# Nanobody substitutions against LAMTOR4

The site considered here mixes helix, strand and loop, and sets nonpolar side chains among polar and charged ones. A binder has to fit that uneven surface while compensating any polar group it cuts off from water. The target is late endosomal/lysosomal adaptor and MAPK and MTOR activator 4 (LAMTOR4) from Endopterygota, and the binder is a 126-residue nanobody. All structures and outcomes here are computed, so they are plausible estimates rather than measurements.

Target sequence: MLDLDKIENSTGYLVLNEEGAVLSSHGDLQNDEKTANIVFGLVSLVDTVDPAVFPKHGCQKIAIVFDEFSYTICQSNKKIYVVKRWTNGNGGDLIDIGS

Starting nanobody: EVQLVESGGGLVQPGGSLRLSCAASGRTIGGFILAWYRQAPGKGRELVAGININGSTYYADSVKGRFTISRDNAKNTLYLQMNSLRPEDTAVYYCAAFRIGPDPPRQLKILRLLYWGQGTLVTVSS

Residues are numbered sequentially along each chain, not by an antibody scheme. Each variant is built on the working design, the best one so far. Initially that is the starting nanobody, which has no reliable placement on the target.

## Gly50Asp and Ile100Ser

With Gly50Asp in CDR2 and Ile100Ser in CDR3, the modelled interface deteriorates. Both substitutions make the loops more polar, but neither design is placed reliably enough for contacts to explain the result. The starting nanobody remains the working design.

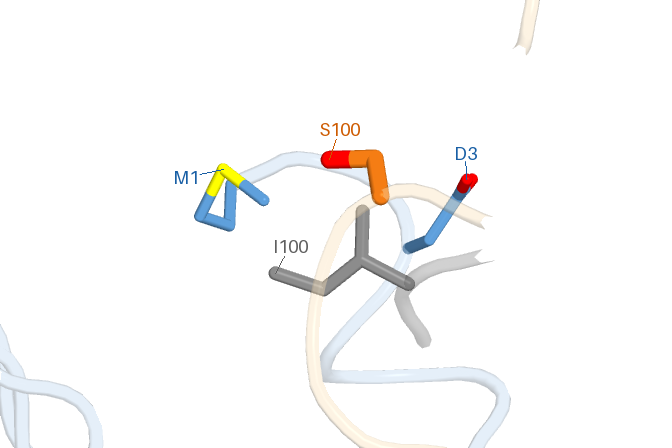
Ile100Ser near target Met1 and Asp3, with the earlier binder overlaid on the new pose, the old side chain in gray, the new in orange and target residues in blue. Dashes in these pictures mark polar contacts in a single prediction; a bond that most other predictions lack is treated as absent in the text.

## Asn52Thr and Phe98His

Asn52Thr in CDR2, paired with Phe98His in CDR3, makes the modelled interface deteriorate. An amide becomes a branched alcohol and a nonpolar ring becomes a polar one. The pose is still uncertain, so the cause is unknown, and neither substitution is kept.

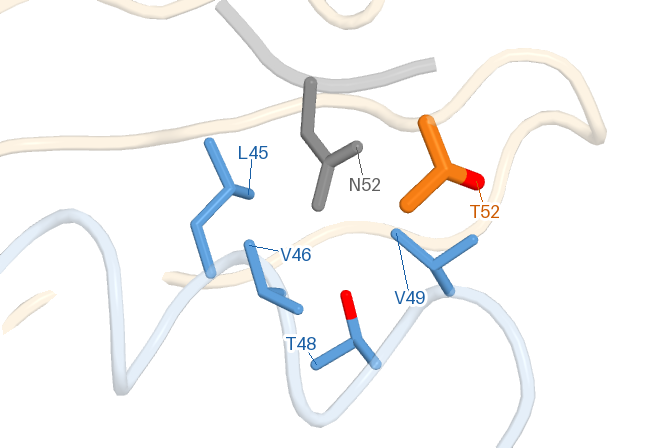
Asn52Thr beside target Leu45, Val46, Thr48 and Val49.

## Asn52Ser and Lys109Ile

This variant carries Asn52Ser in CDR2 and Lys109Ile in CDR3, and the modelled interface improves greatly. A well-defined pose appears, with binder Ser52 against target Leu45. Binder Ile109 rests on target Val46 and Phe54, while its backbone hydrogen-bonds to the backbone of target Lys61 and Ala63, as in a shared β-sheet.

Isoleucine favors strands and avoids the cost of burying a lysine's charge, which plausibly suits this spot, although Ser52 may also contribute. Both substitutions enter the working design.

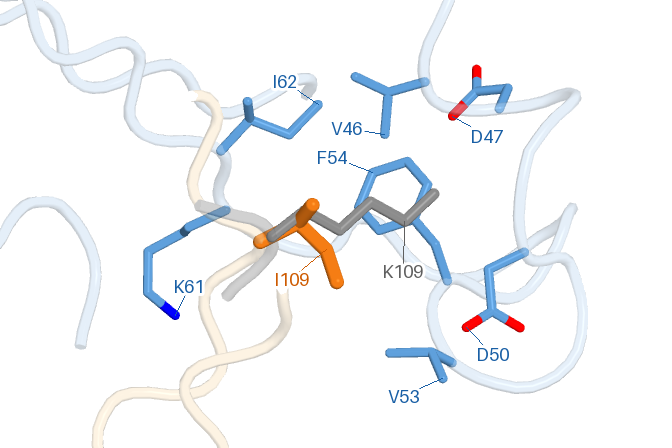
Lys109Ile among target Val46, Val53, Phe54, Lys61 and Ile62.

## Ile51Ala and Arg112Ser

After Ile51Ala in CDR2 and Arg112Ser in CDR3, the modelled interface deteriorates. Binder position 51 only grazes target Leu45 with either residue. Binder Arg112 lies against target Val65, which serine hardly reaches. The arginine's long hydrocarbon stem may provide useful cover, though trimming Ile51 could also loosen the nanobody's own core. Both substitutions are dropped.

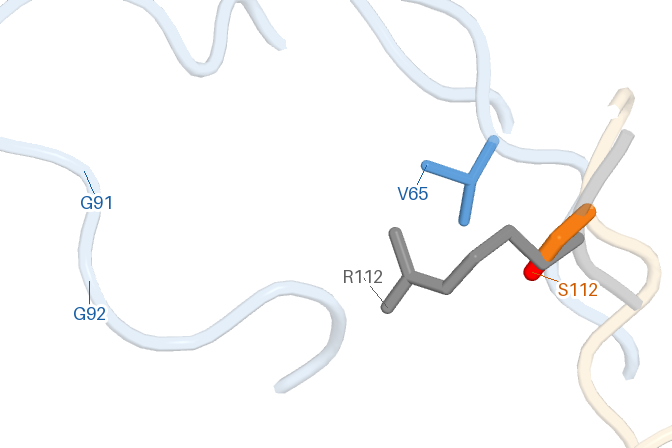
Arg112Ser with target Val65, Gly91 and Gly92.

## Ser56Ile and Leu108Asn

Combining Ser56Ile in CDR2 with Leu108Asn in CDR3 causes the modelled interface to deteriorate sharply. In the working design, binder Ser56 meets target Thr48, and binder Leu108 lies against target Lys61 and Leu94. The variant has no dependable pose and is set aside. Asparagine is a poor strand former and may unsettle the neighboring backbone pairing, but its effect cannot be separated from that of Ile56.

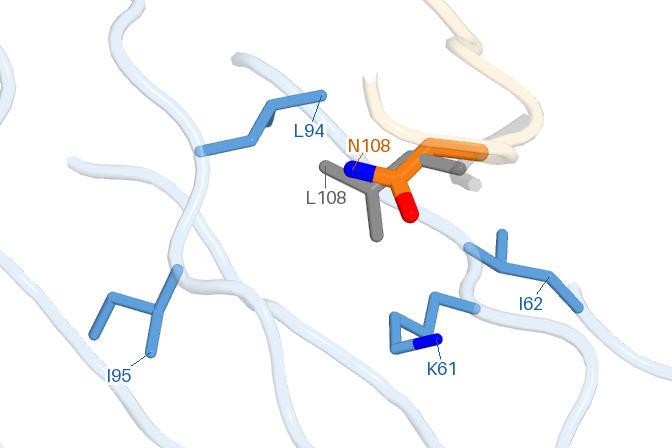
Leu108Asn near target Lys61, Ile62, Leu94 and Ile95.

## Ser56Gln and Tyr58Leu

Ser56Gln and Tyr58Leu, both in CDR2, bring a large deterioration in the modelled interface. Binder Gln56 keeps the contact with target Thr48. Binder Leu58 still meets target Gly41 and Leu45 but lacks the tyrosine's contact with target Phe40, suggesting that the aromatic ring is useful in this pose. Elsewhere, binder Leu47 leaves target Gly41 and binder Pro102 gains target Phe54. The working design stays as it is.

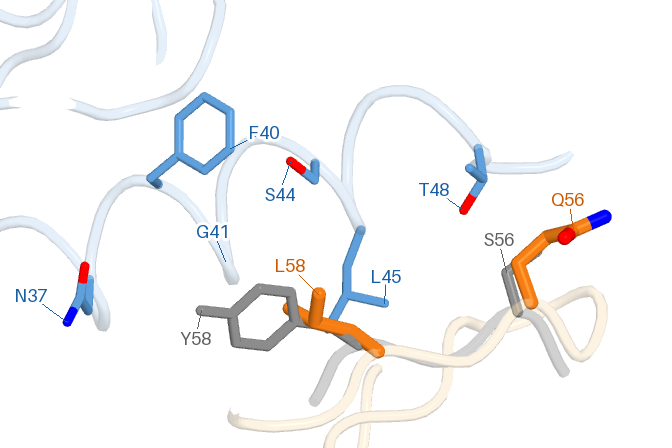
Tyr58Leu and Ser56Gln along target Phe40, Gly41, Leu45 and Thr48.

## Leu111Met and Arg112Leu

When CDR3 takes Leu111Met and Arg112Leu, the modelled interface deteriorates severely. In the working design, binder Leu111 nestles among target Leu42, Val46 and Ile64 and pairs its backbone with target Ala63 and Val65. Binder Arg112 covers that same valine.

The variant cannot be placed with confidence and is discarded. Both new residues are nonpolar, so hydrophobicity alone seems insufficient here. Methionine's flexibility or the loss of arginine's reach and charge could be responsible.

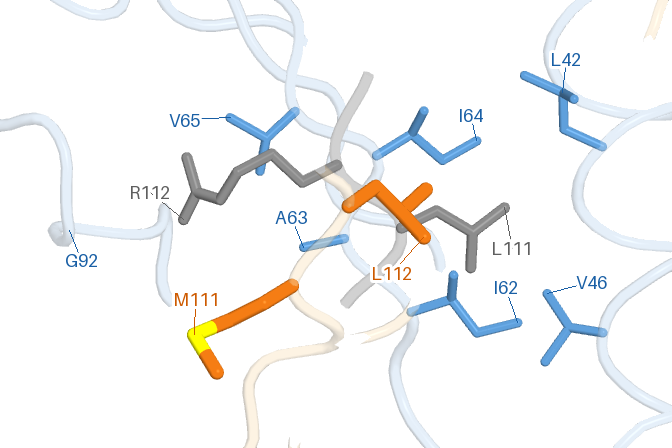
Leu111Met and Arg112Leu overlaid on the earlier design's pose, near target Leu42, Val46, Ile64 and Val65.

## Phe98Tyr and Gly101Ser

With Phe98Tyr and Gly101Ser in CDR3, the modelled interface improves. Binder Phe98 contacts target Leu42 and Phe66, whereas the tyrosine retains only Leu42. Binder position 101 makes no consistent contact before or after.

The gains lie further along the loop, where binder Leu108 reaches target Ile62 and binder Ile109 reaches target Val49. The benefit may therefore be indirect, perhaps because replacing a glycine restricts the loop or the new hydroxyl adjusts its seating. Both substitutions are carried forward.

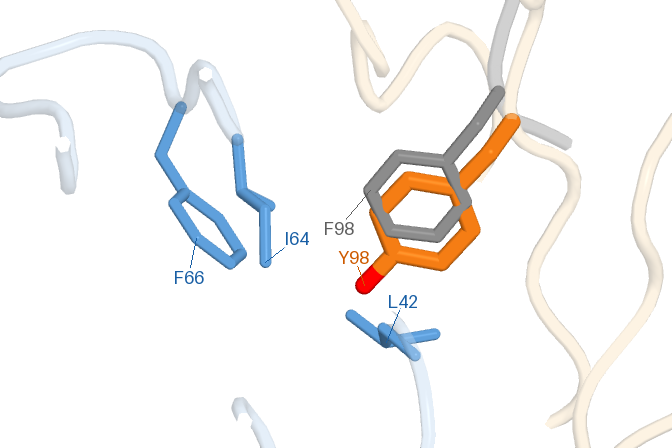
Phe98Tyr beside target Leu42, Ile64 and Phe66.

## Ile53Pro and Asn54Gly

Ile53Pro and Asn54Gly in CDR2 leave the modelled interface essentially unchanged. Binder position 53 has no lasting target contact either way. The glycine gives up the asparagine's contact with target Thr48, and binder Ser52 leaves target Leu45, while binder Arg106 gains a backbone hydrogen bond to target Lys61. These changes may be minor or may offset each other. The variant is not adopted.

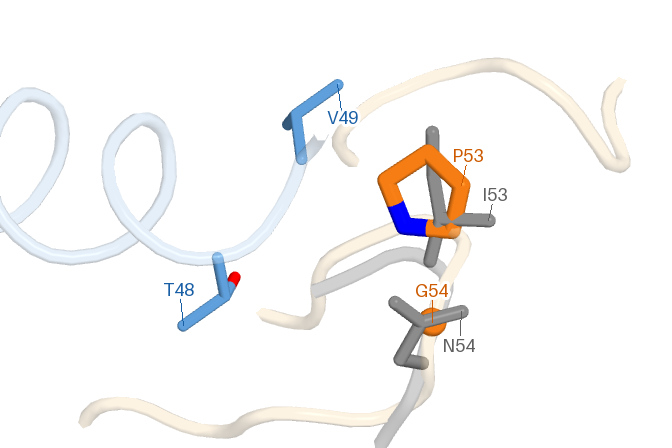
Asn54Gly and Ile53Pro near target Thr48 and Val49.

## Ile33Asp and Gly50His

Ile33Asp in CDR1 comes with Gly50His in CDR2, and the modelled interface improves. The aspartate loses the isoleucine's contact with target Leu45 and finds no steady partner. Binder His50 leans on target Thr48, where the glycine only skimmed target Leu45.

The pose also shifts. In the binder framework, Tyr37 moves from target Ile38 to target Gly41 and Leu42, and binder Gln39 meets target Asn37. Binder Leu47 leaves target Ile38, and the salt bridge from binder Glu46 to target Lys34 disappears. The new seating presumably outweighs these losses, though neither substitution can be credited alone. Both join the working design.

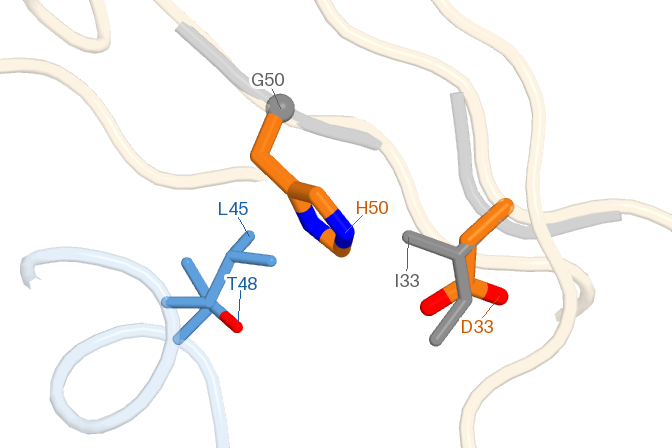
Gly50His and Ile33Asp near target Leu45 and Thr48, with the earlier binder overlaid on the new pose.

## Gln107Asn and Ile109Phe

Under Gln107Asn and Ile109Phe in CDR3, the modelled interface deteriorates. The shorter binder Asn107 hydrogen-bonds to the backbone of target His57 and Cys59, but loses glutamine's backbone pairing with target Gln60. Binder Phe109 keeps the backbone bonds and most of isoleucine's neighbors, trading target Cys59 for Val46. Binder Pro102 loses target Val53.

A rigid ring may fit this hydrophobic patch less comfortably, or the lost pairing may be the cost. Neither substitution is retained.

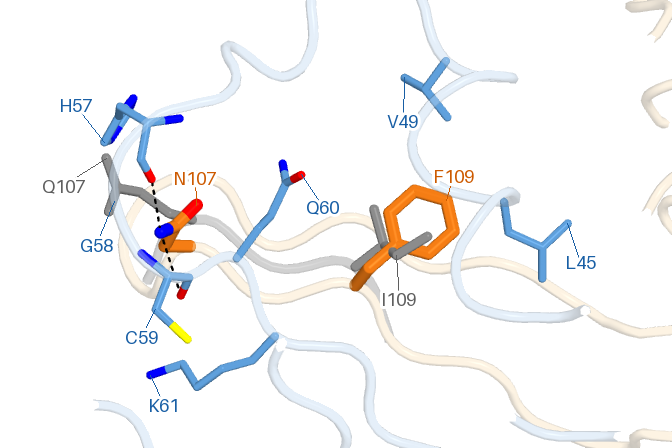
Ile109Phe and Gln107Asn with target Leu45, Val49, His57, Cys59 and Gln60.

## Leu108Trp and Ile110Met

Introducing Leu108Trp and Ile110Met into CDR3 makes the modelled interface deteriorate greatly. The tryptophan keeps leucine's contacts with target Lys61 and Leu94 and adds target Ile62, Ala63 and Thr72. Binder position 110 switches from target Leu94 to Val65.

Meanwhile, binder Gln39, Gln107 and Ile109 lose their packing against target Asn37, Gln60 and Leu45, respectively. A bulky side chain can gather contacts of its own while displacing its neighbors, which may be happening here. The variant is rejected.

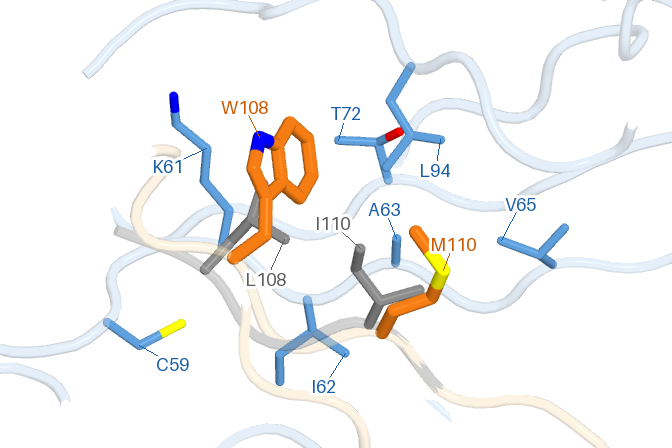
Leu108Trp and Ile110Met near target Lys61, Ala63, Val65, Thr72 and Leu94.

## Pro102Leu and Leu111Phe

Pro102Leu and Leu111Phe, both in CDR3, lead to a steep deterioration of the modelled interface. Binder Leu102 touches target Val53 and Phe54, as the proline does. Binder Phe111 preserves leucine's backbone bonds and its contacts with target Leu45 and Ile64, adding target Leu42 and Ile62.

However, binder Tyr37 loses target Leu42, and binder Ile109 loses target Leu45 and Ile62. The ring appears to compete for surface that is already covered, and removing the proline may also loosen the loop. The working design is unchanged.

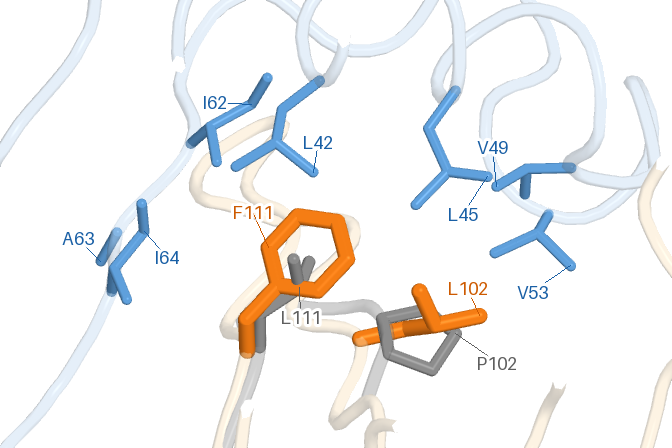
Leu111Phe and Pro102Leu among target Leu42, Leu45, Val53, Ile62 and Ile64.

## Leu111Arg and Arg112Tyr

With Leu111Arg and Arg112Tyr in CDR3, the modelled interface deteriorates drastically. Binder position 111 loses its packing against target Leu45 and Ile64 and its backbone bonds to target Ala63 and Val65. Both new residues merely brush that valine. The pose shifts, adding contacts at binder Gln107 and Leu108 but breaking framework contacts with target Asn37 and Leu42.

A charge aimed at a nonpolar patch is a likely cause, though the tyrosine may contribute. Both substitutions are discarded.

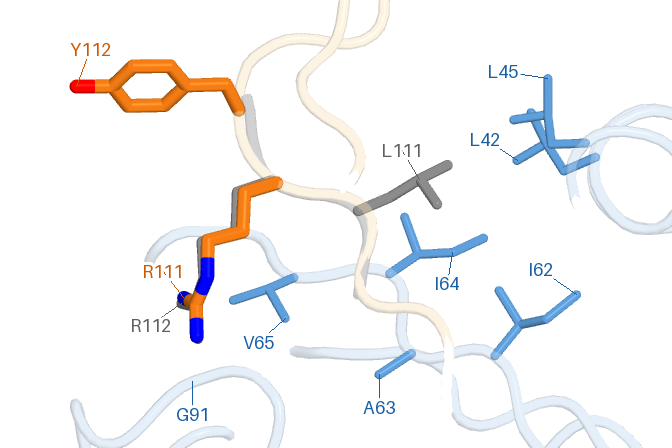
Leu111Arg and Arg112Tyr beside target Leu42, Leu45, Ile64 and Val65.

## Gln107Asp and Leu108Glu

Gln107Asp and Leu108Glu add acidic groups to CDR3, and the modelled interface holds about level. Binder Asp107 exchanges target His57 and Gln60 for Gly58 while keeping its backbone bond to target Lys61. Binder Glu108 loses target Leu94 but lies along target Lys61 and Ala63. Binder Ile109 trades target Leu45 and Ile62 for Val46, and binder Leu114 reaches target Ile64.

The nearby target lysine may make negative charge tolerable, although no salt bridge is seen. The variant is not carried forward.

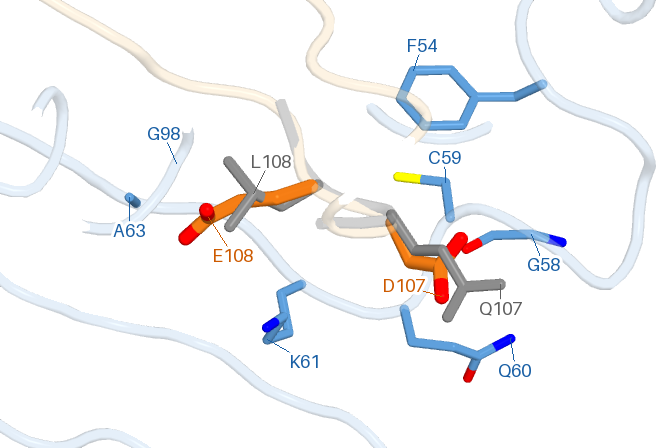
Gln107Asp and Leu108Glu with target Gly58, Gln60, Lys61 and Ala63.

## Gln107Asp and Ile110Val

Pairing Gln107Asp with Ile110Val in CDR3 makes little difference to the modelled interface. Binder Asp107 loses target His57 but keeps the backbone bonds to target Gln60 and Lys61. The smaller binder Val110 only grazes target Ala63, Val65 and Leu94, whereas isoleucine rests on Leu94. Binder Pro104 also leaves target Val53.

Valine shares isoleucine's preference for strands, which may matter more here than side-chain reach. The working design keeps Gln107 and Ile110.

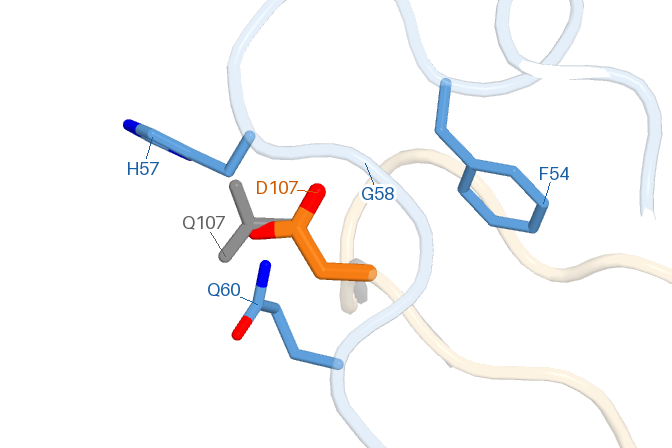
Gln107Asp near target Phe54, His57, Gly58 and Gln60.

## His50Gly and Tyr98Phe

His50Gly in CDR2 and Tyr98Phe in CDR3 restore starting residues, and the modelled interface deteriorates sharply. The glycine loses histidine's contact with target Thr48, while binder position 98 meets target Leu45 with either ring. The pose shifts, and binder Tyr37 leaves target Gly41. Target Asn37 loses its contact with binder Gln39 and its backbone bond with binder Arg45.

Some of these contacts arrived along with His50, suggesting that it supports the framework's seating, but a role for the tyrosine hydroxyl cannot be excluded. Neither reversion is kept.

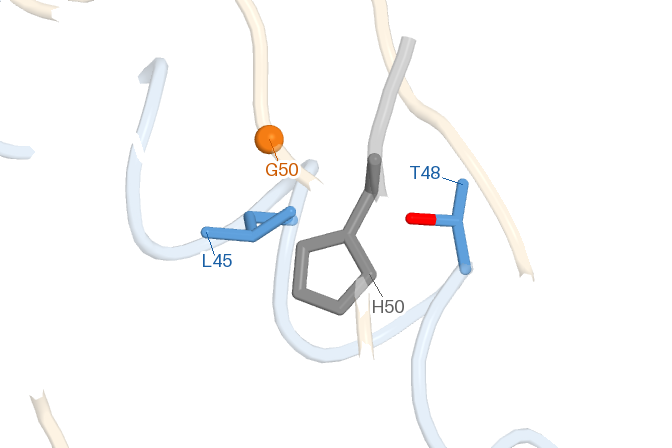
His50Gly beside target Leu45 and Thr48.

## Asp103Ser and Arg112Lys

Following Asp103Ser and Arg112Lys in CDR3, the modelled interface deteriorates. Binder position 103 makes only glancing contact with target Phe54 in both designs. Lysine preserves the charge at binder position 112 but scarcely meets target Val65, hinting that arginine's shape matters. Binder Leu108 gains target Ile62, and binder Ile109 trades target Leu45 for Val46. Removing the aspartate may also play a part, and both substitutions are dropped.

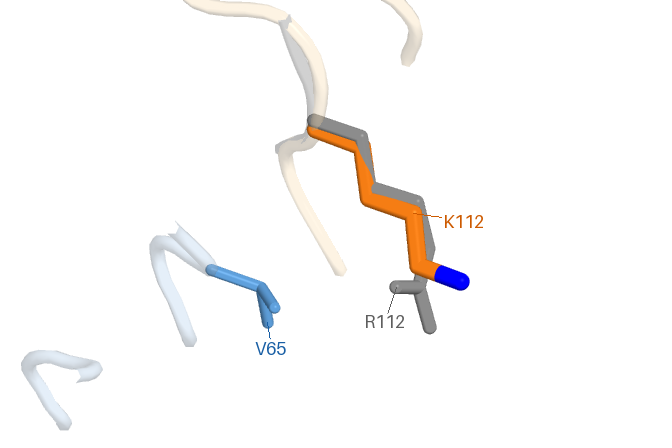
Arg112Lys next to target Val65.

## The resulting design

The best design overall is the one reached with Ile33Asp and Gly50His, which also carries Asn52Ser, Phe98Tyr, Gly101Ser and Lys109Ile. Its modelled interface is confidently placed and greatly improved over the start.

Final nanobody: EVQLVESGGGLVQPGGSLRLSCAASGRTIGGFDLAWYRQAPGKGRELVAHISINGSTYYADSVKGRFTISRDNAKNTLYLQMNSLRPEDTAVYYCAAYRISPDPPRQLIILRLLYWGQGTLVTVSS

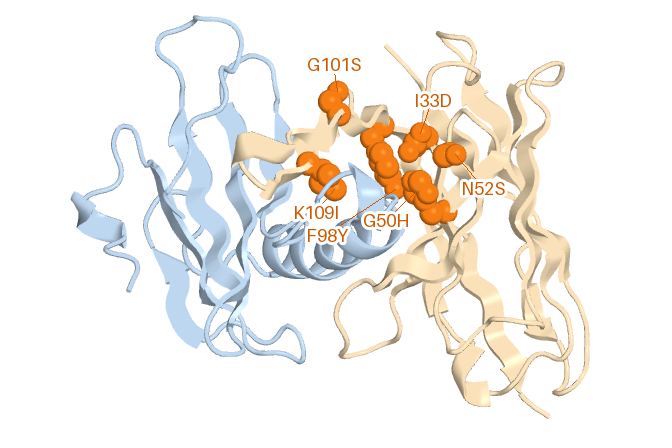
The whole final complex, with the target in pale blue, the binder in pale orange and side chains that differ from the start as orange spheres.

## What this target wants from a binder

The predictions favor a CDR3 that lies alongside a target strand, with the backbone of binder Gln107, Ile109 and Leu111 bonding to that of target Gln60, Lys61, Ala63 and Val65. Medium-sized aliphatic side chains suit the center: binder Ile109 covers target Leu45, Val49, Phe54, Cys59 and Ile62, and binder Leu111 covers target Leu45 and Ile64. Around them, binder Arg112 lies on target Val65, and binder Pro102 and Pro104 sit against target Val53 and Phe54.

Along the target helix, the favored pose puts binder His50 and Tyr58 at target Thr48 and binder Tyr98 at target Leu45. The binder's framework residues Tyr37, Gln39, Arg45, Leu47 and Trp116 extend this surface. There appears to be more latitude at binder positions 53 and 54, for acidic residues at 107 and 108, and for valine at 110.

The predictions disfavor variants with positive charge or aromatic bulk at binder 109 or 111, tryptophan or asparagine at 108, or a replacement for Tyr58, Leu111 or Arg112. They also disfavor removing binder His50 and Tyr98 together. Because the substitutions come in pairs, each single-position preference is an inference. Overall, the predictions favor preserving the backbone pairing and the fit of neighboring residues over adding contacts with a larger side chain.